Q: The target is a twin-arginine translocation signal domain-containing protein.

Target sequence: MKRREFLKKASTVATIGGVVATAGCIGGGGGLEIQSHRASSGMFGGLEIVGTAKNTSSRTLSYAQVEAVFYDSRGTQLESGFDNINNLGAGRTWEFSIPYLGFDESRVHSYEVFAR

Starting binder: SYMNELKEIVRVMYAVRFLGIRSRVFLEEFRSYLEEFKSDVEPYMSDPNIRYIHRVTREMIDYLNELLRQL

Computed backbone of the complex, before any changes:
């Protein structure tokens, strides 16, 4: 079996279970401005941060990244995650999604997002 | 990009973890896919984002190995 065909087939099964995305906002660096972000859970019970970021500069950003840092209720830092995009055009808005990749989702209490 | 591929992988891992997919054939194929993906990113480990992707992929493989051991 070709390796990449497995993921395409498996992803179709996971898509039947559904995916959820939504928004909230924190400021950006280097011309990237986070306009919205929120925590979201999919039909499967996973955790992700979904949002929008805008290139507020007059030039294309060759690379743009949003990082999420997660914390438990005591403020202990847990896993972090990120999403990125290449060649984000001037004035364009990018919809990002950042999965929480730790296996301890139940510990997550809060998060912060950063444009990079 | 490797991050986009990782997001697809995570959706499959969520199905395994939360929908309870326990087909030995499926889990073995998923593990094999993850091993190849981990190998694909290894030449680029000078990038901290790639090191992160690599570590998470290894952790997912470990999880699948434990599930397969329990079947």
């Amino acid at each position: 079996m070709k390796r990449r065909e497995f993921l395409k087939k498996a992803s179709t099964v996971a898509t039947i279970g559904g995916v959820v995305a939504t928004a909230g906002c924190i400021g950006g660096g280097g011309g990237l401005e986070i306009q919205s972000h929120r925590a979201s859970s999919g039909m499967f019970g996973g955790l992700e941060i979904v949002g929008t970021a805008k290139n507020t500069s007059s030039r294309t950003l060759s690379y743009a990244q949003v990082e999420a840092v997660f914390y438990d209720s005591r403020g202990t830092q847990l896993e972090s995650g990120f999403d990125n995009i290449n060649n984000l055009g001037a004035g364009r808005t990018w919809e990002f999604s950042i999965p929480y990749l730790g296996f301890d989702e139940s510990r997550v209490h809060s998060y912060e997002v950063f444009a990079r | 990009s490797y991050m986009n591929e990782l997001k697809e992988i995570v959706r499959v891992m969520y199905a395994v973890r939360f929908l309870g997919i326990r087909s030995r054939v499926f889990l073995e194929e998923f593990r094999s896919y993850l091993e190849e993906f981990k190998s694909d990113v290894e030449p680029y480990m000078s990038d901290p984002n790639i090191r992160y992707i690599h570590r998470v992929t290894r952790e997912m493989i470990d999880y699948l190995n434990e599930l397969l051991r329990q079947l």

A: All structures and outcomes here are computed, with no experimental check.

Q: Consider F to K at binder position 18 and E to G at 36. F18 rests on target F44 and G45; E36 grazes target R3. Does predicted binding rise, fall or hold?

A: It falls sharply, with no reliable pose. Lysine probably suits F44 poorly, and glycine may loosen helix 2.

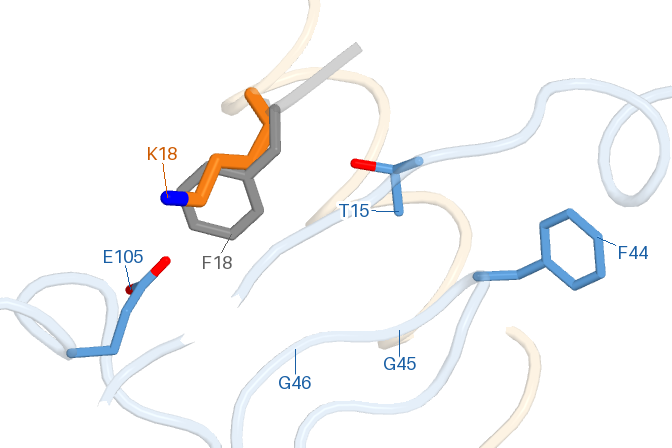
F18K near target F44 and G45, with the old side chain gray, the new one orange and target residues blue. Dashes in these pictures mark polar contacts in a single prediction; some don't hold up in repeat predictions, and the text doesn't count them.

Q: A15 touches target F44, while N49 hydrogen-bonds to target Y63 and Q65 and touches F82. After A to P at 15 and N to L at 49, is modelled binding tighter or looser?

A: Much looser, and the pose is uncertain. Proline likely disrupts helix 1, and leucine cannot make those hydrogen bonds.

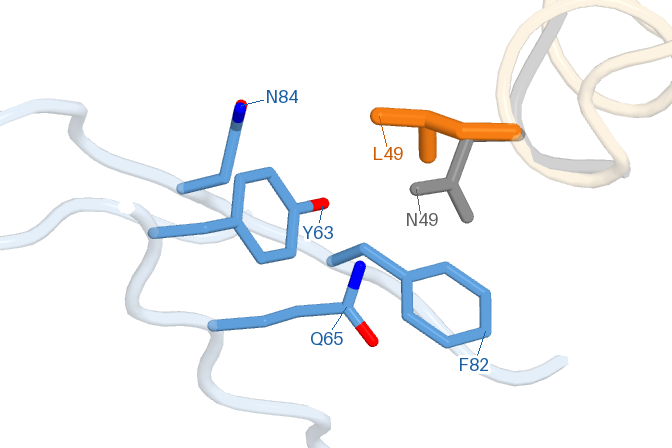
N49L near target Y63, Q65 and F82.

Q: K7 pairs with target D83, hydrogen-bonds to S97 and touches P99; D40 pairs with target R3. Do K to R at 7 and D to E at 40 make a better or worse binder?

A: A far worse one, the predictions say, with no dependable placement. Both charges survive, so side-chain length or shape may matter at either site.

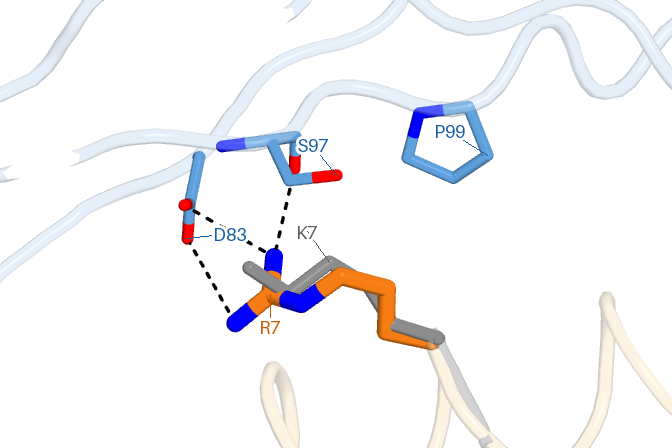
K7R near target D83, S97 and P99.

Q: F37 has no consistent contact, and E59 sits near the like-charged target E79. Do F to M at 37 and E to N at 59 compromise predicted binding?

A: Yes. M37 brushes target R3, N59 holds no contact, and the binder loses K7's bond to S97 and I53's contact with F82. Removing repulsion should help, so perhaps F37 supports the fold.

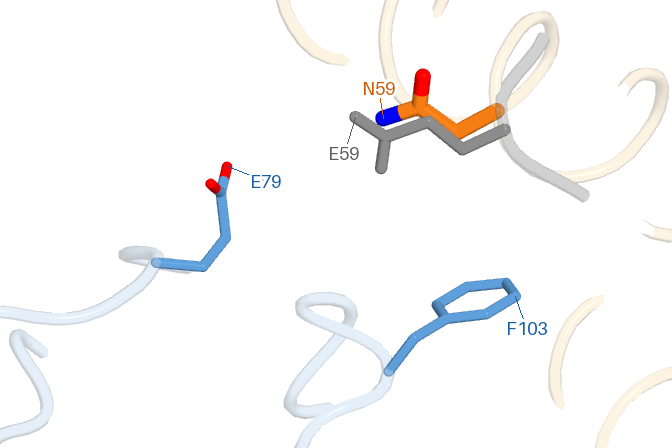
E59N near target E79 and F103.

Q: R17 touches target F103, bonds to its backbone and pairs with E105; F30 meets target F6. Do R to K at 17 and F to G at 30 leave predicted affinity intact?

A: No, it drops, and the pose is unresolved. Lysine may not bridge both partners as arginine does, and glycine removes a hydrophobic ring.

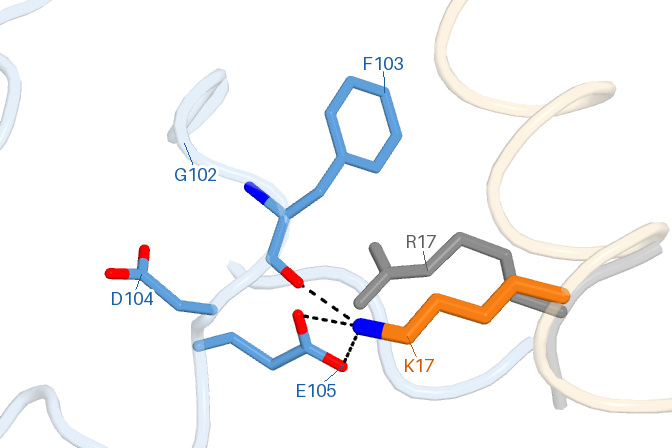
R17K near target F103 and E105.

Q: Consider Y to E at 14 with D to E at 40. Y14 touches target F44 and G46 and bonds to Y100's backbone; D40 pairs with target R3. Which way does predicted binding move?

A: Far down, with no trustworthy pose. A charge may be unwelcome beside F44, but D40E appears in both this candidate and an earlier poor one.

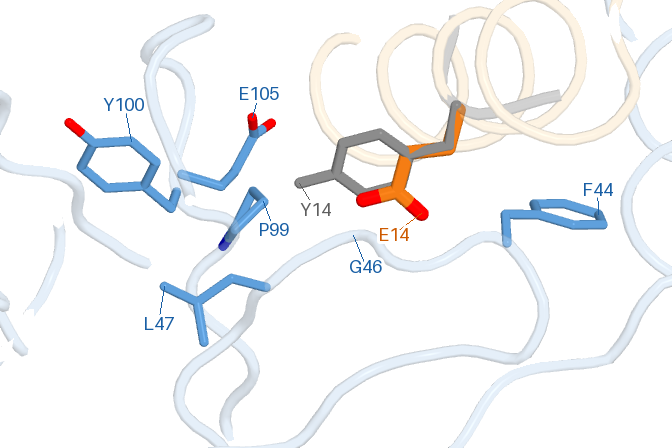
Y14E, overlaid on the baseline pose, near target F44, G46 and Y100.

Q: L6 lies against target L101, and M60 against target F103. After L to M at 6 and M to A at 60, is modelled binding stronger or weaker?

A: Much weaker, without a settled pose. Alanine probably leaves F103 poorly covered, though methionine at 6 may also fit badly.

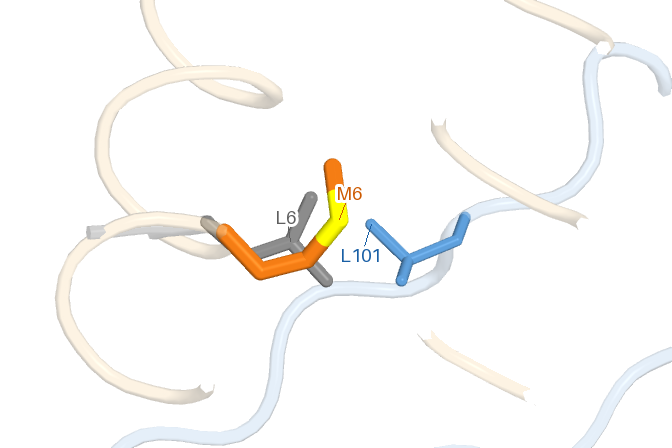
L6M, overlaid on the baseline pose, near target L101.

Q: Do Y to N at 14, beside target F44, G46 and Y100, and M to Y at 60, against target F103, give a better or worse binder?

A: A far better one in the predictions, and it becomes the baseline. N14 touches target F44 and G45 and bonds to G45's backbone, while Y60 meets F103. Binder V10 shifts from L101 to P99, M13 reaches F103, and F18 reaches G46. A small neutral amide may let helix 1 settle against the target while tyrosine covers F103, but neither change is isolated.

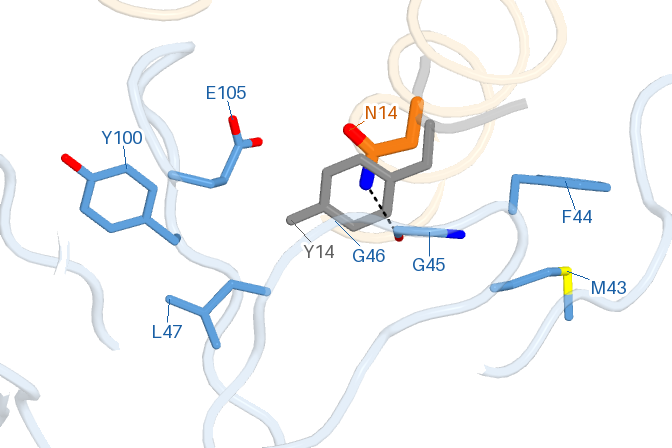
Y14N near target F44, G45 and Y100.

Q: S39 has no lasting target contact. Does S to R at 39 compromise predicted binding?

A: No, it roughly matches the baseline, which stays. R39 also finds no partner. Binder E5, E8 and V12 lose contacts with target R3, L7 and F6, apparently at little cost.

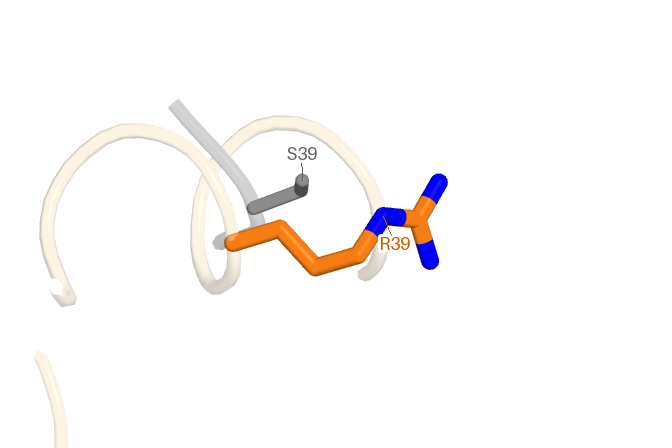
S39R, with no target residue close enough to draw.

Q: V10 touches target P99, and D40 pairs with target R3. Do V to D at 10 and D to Y at 40 leave predicted affinity intact?

A: No, it plunges, and no reliable pose emerges. Aspartate likely brings charge into a nonpolar contact, while tyrosine cannot keep the salt bridge.

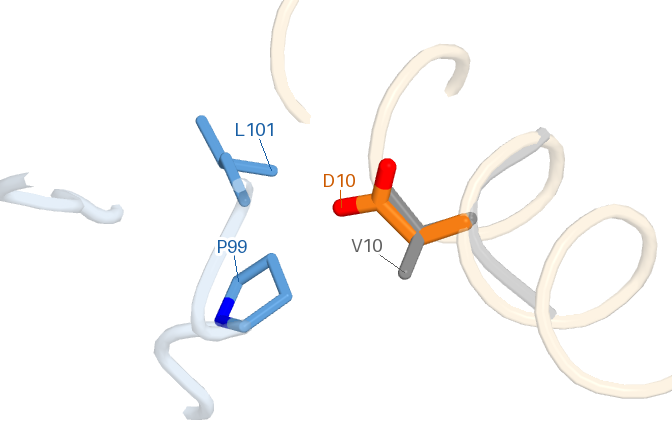
V10D, overlaid on the baseline pose, near target P99 and L101.

Q: Consider A to D at 15, against target F44, and F to M at 30, against target F6. Does predicted binding rise, fall or hold?

A: It falls. M30 keeps F6, but D15 only skims target A10 and T12. Binder F18 gains F44, while L6 loses L101 and R11 loses M43 and F44. The charge plausibly unsettles helix 1 beside F44.

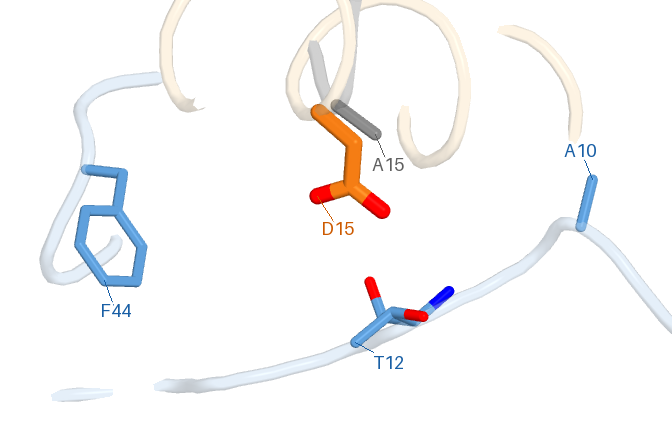
A15D near target A10, T12 and F44.

Q: E8 touches target L7, and V56 touches target L101. After E to A at 8 and V to A at 56, is modelled binding tighter or looser?

A: Tighter, so both carry forward. A8 has no firm contact here, A56 keeps L101, and binder Y52 gains G81. Binder R11, V12 and M13 lose F44, F6 and F103, respectively. The contacts don't explain the gain, though alanine's preference for helices may contribute.

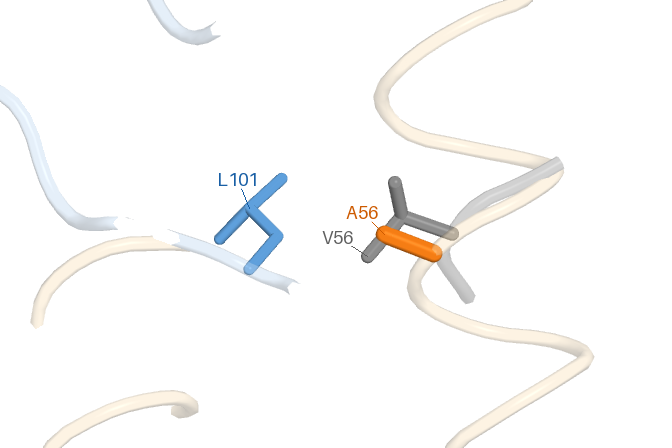
V56A near target L101.

Q: R11 touches target M43, and F18 spans target F44 through G46. Do R to H at 11 and F to S at 18 make a better or worse binder?

A: A worse one, as predicted against the new baseline. H11 grazes F44, and S18 keeps only F44. Binder N14 loses its G45 bond, and A56 loses L101. Serine is probably too small to cover the glycines.

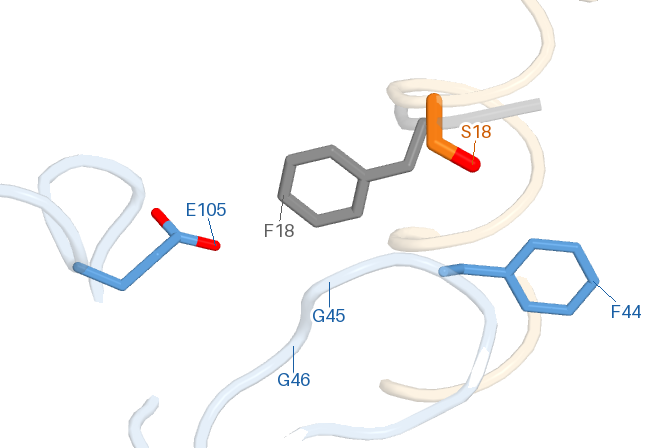
F18S near target F44, G45 and G46.

Q: Y52 bonds to target S80's backbone and touches S80, G81, F82 and L101. Does Y to L at 52 compromise predicted binding?

A: No, it improves it and sets a new baseline. L52 keeps only F82 and L101, while binder M13 regains F103. The hydrogen bond is dispensable, and leucine probably fits these hydrophobic partners better.

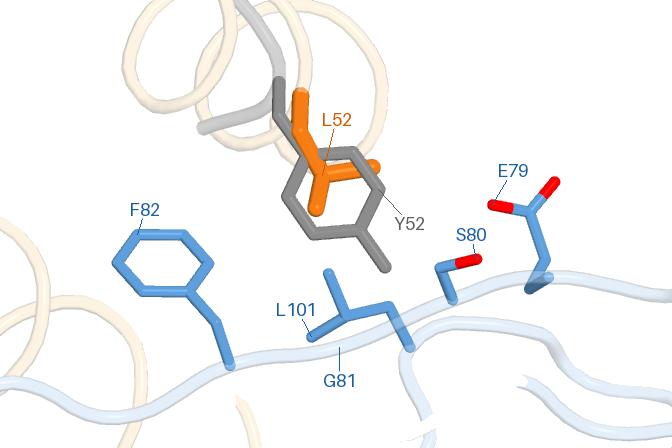
Y52L near target S80, F82 and L101.

Q: M3 touches target F82 and P99; L52 touches target F82 and L101. Do M to A at 3 and L to F at 52 leave predicted affinity intact?

A: No, it drops. A3 keeps only F82, and F52 spreads onto S80 and G81. Binder K7 loses its bond to S97's backbone, and A56 loses L101. As with tyrosine, the ring may be too bulky, though shortening M3 could also cost.

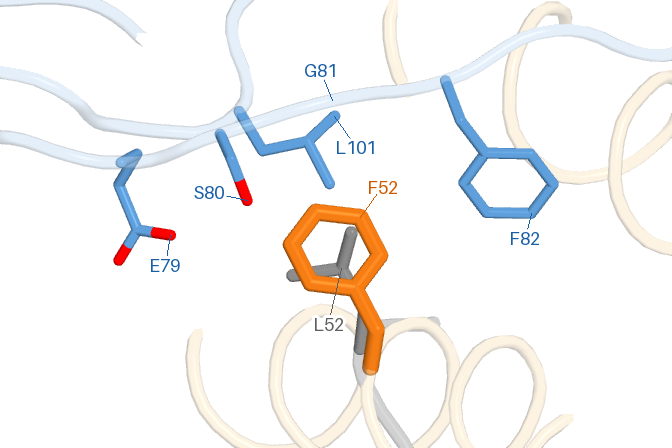
L52F near target S80, G81, F82 and L101.

Q: Consider K to N at 7 and Y to I at 33. K7 engages target D83, S97 and P99; Y33 rests on target R3 and L7. Which way does predicted binding move?

A: Down. N7 only brushes S97 and P99, I33 loses steady contact, and binder M3 trades P99 for D83. Losing the salt bridge, the aromatic contact or both is the likely cause.

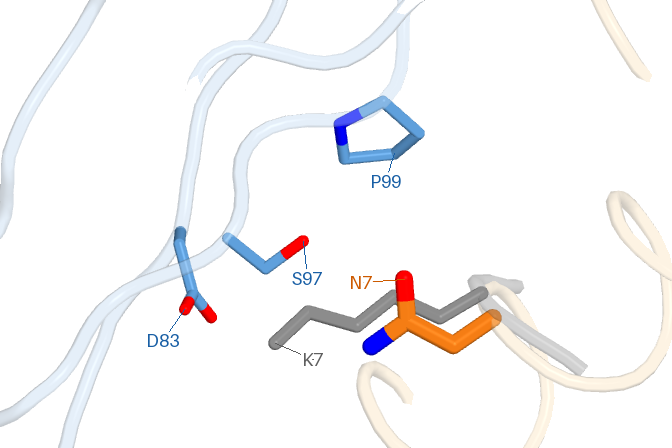
K7N near target D83, S97 and P99.

Q: Which design is best overall?

A: The one carrying E8A, Y14N, Y52L, V56A and Y60 in place of M60. It is predicted to bind far better than the start, with a confidently modelled interface.

Final binder: SYMNELKAIVRVMNAVRFLGIRSRVFLEEFRSYLEEFKSDVEPYMSDPNIRLIHRATREYIDYLNELLRQL

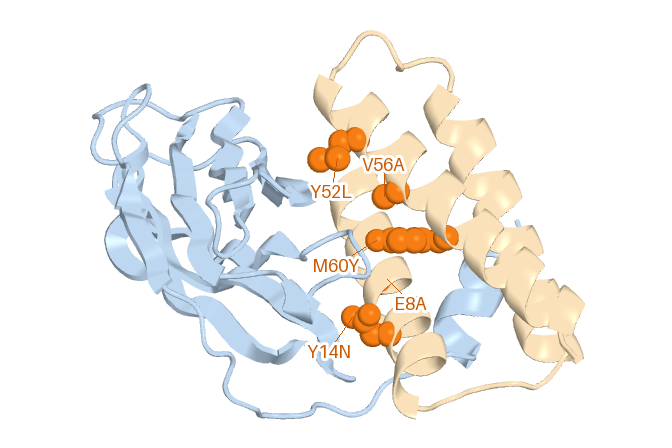
The final complex, target pale blue and binder pale orange, with changed side chains as orange spheres.

Q: What does this target want from a binder?

A: The predictions favor hydrophobic cover for target F82, P99, L101 and F103: binder M3, L6, V10, M13 and I53, with leucine at 52, alanine at 56 and tyrosine at 60, which also bonds to L101's backbone. Around target F44 through G46, they favor a neutral amide at 14, alanine at 15 and an aromatic ring at 18. Binder F26, F30 and Y33 cover the target's first helix.

Polar anchors complete the fit: binder K7 with target D83 and S97, R17 with F103 and E105, D40 with R3, and N49 with Y63 and Q65.

The predictions argue against charge at 10, 14, 15 or 18, proline or glycine within helices, a ring at 52, and even conservative swaps of K7, R17 or D40. Most of this rests on paired changes; only leucine over tyrosine at 52 and the tolerance of arginine at 39 are isolated.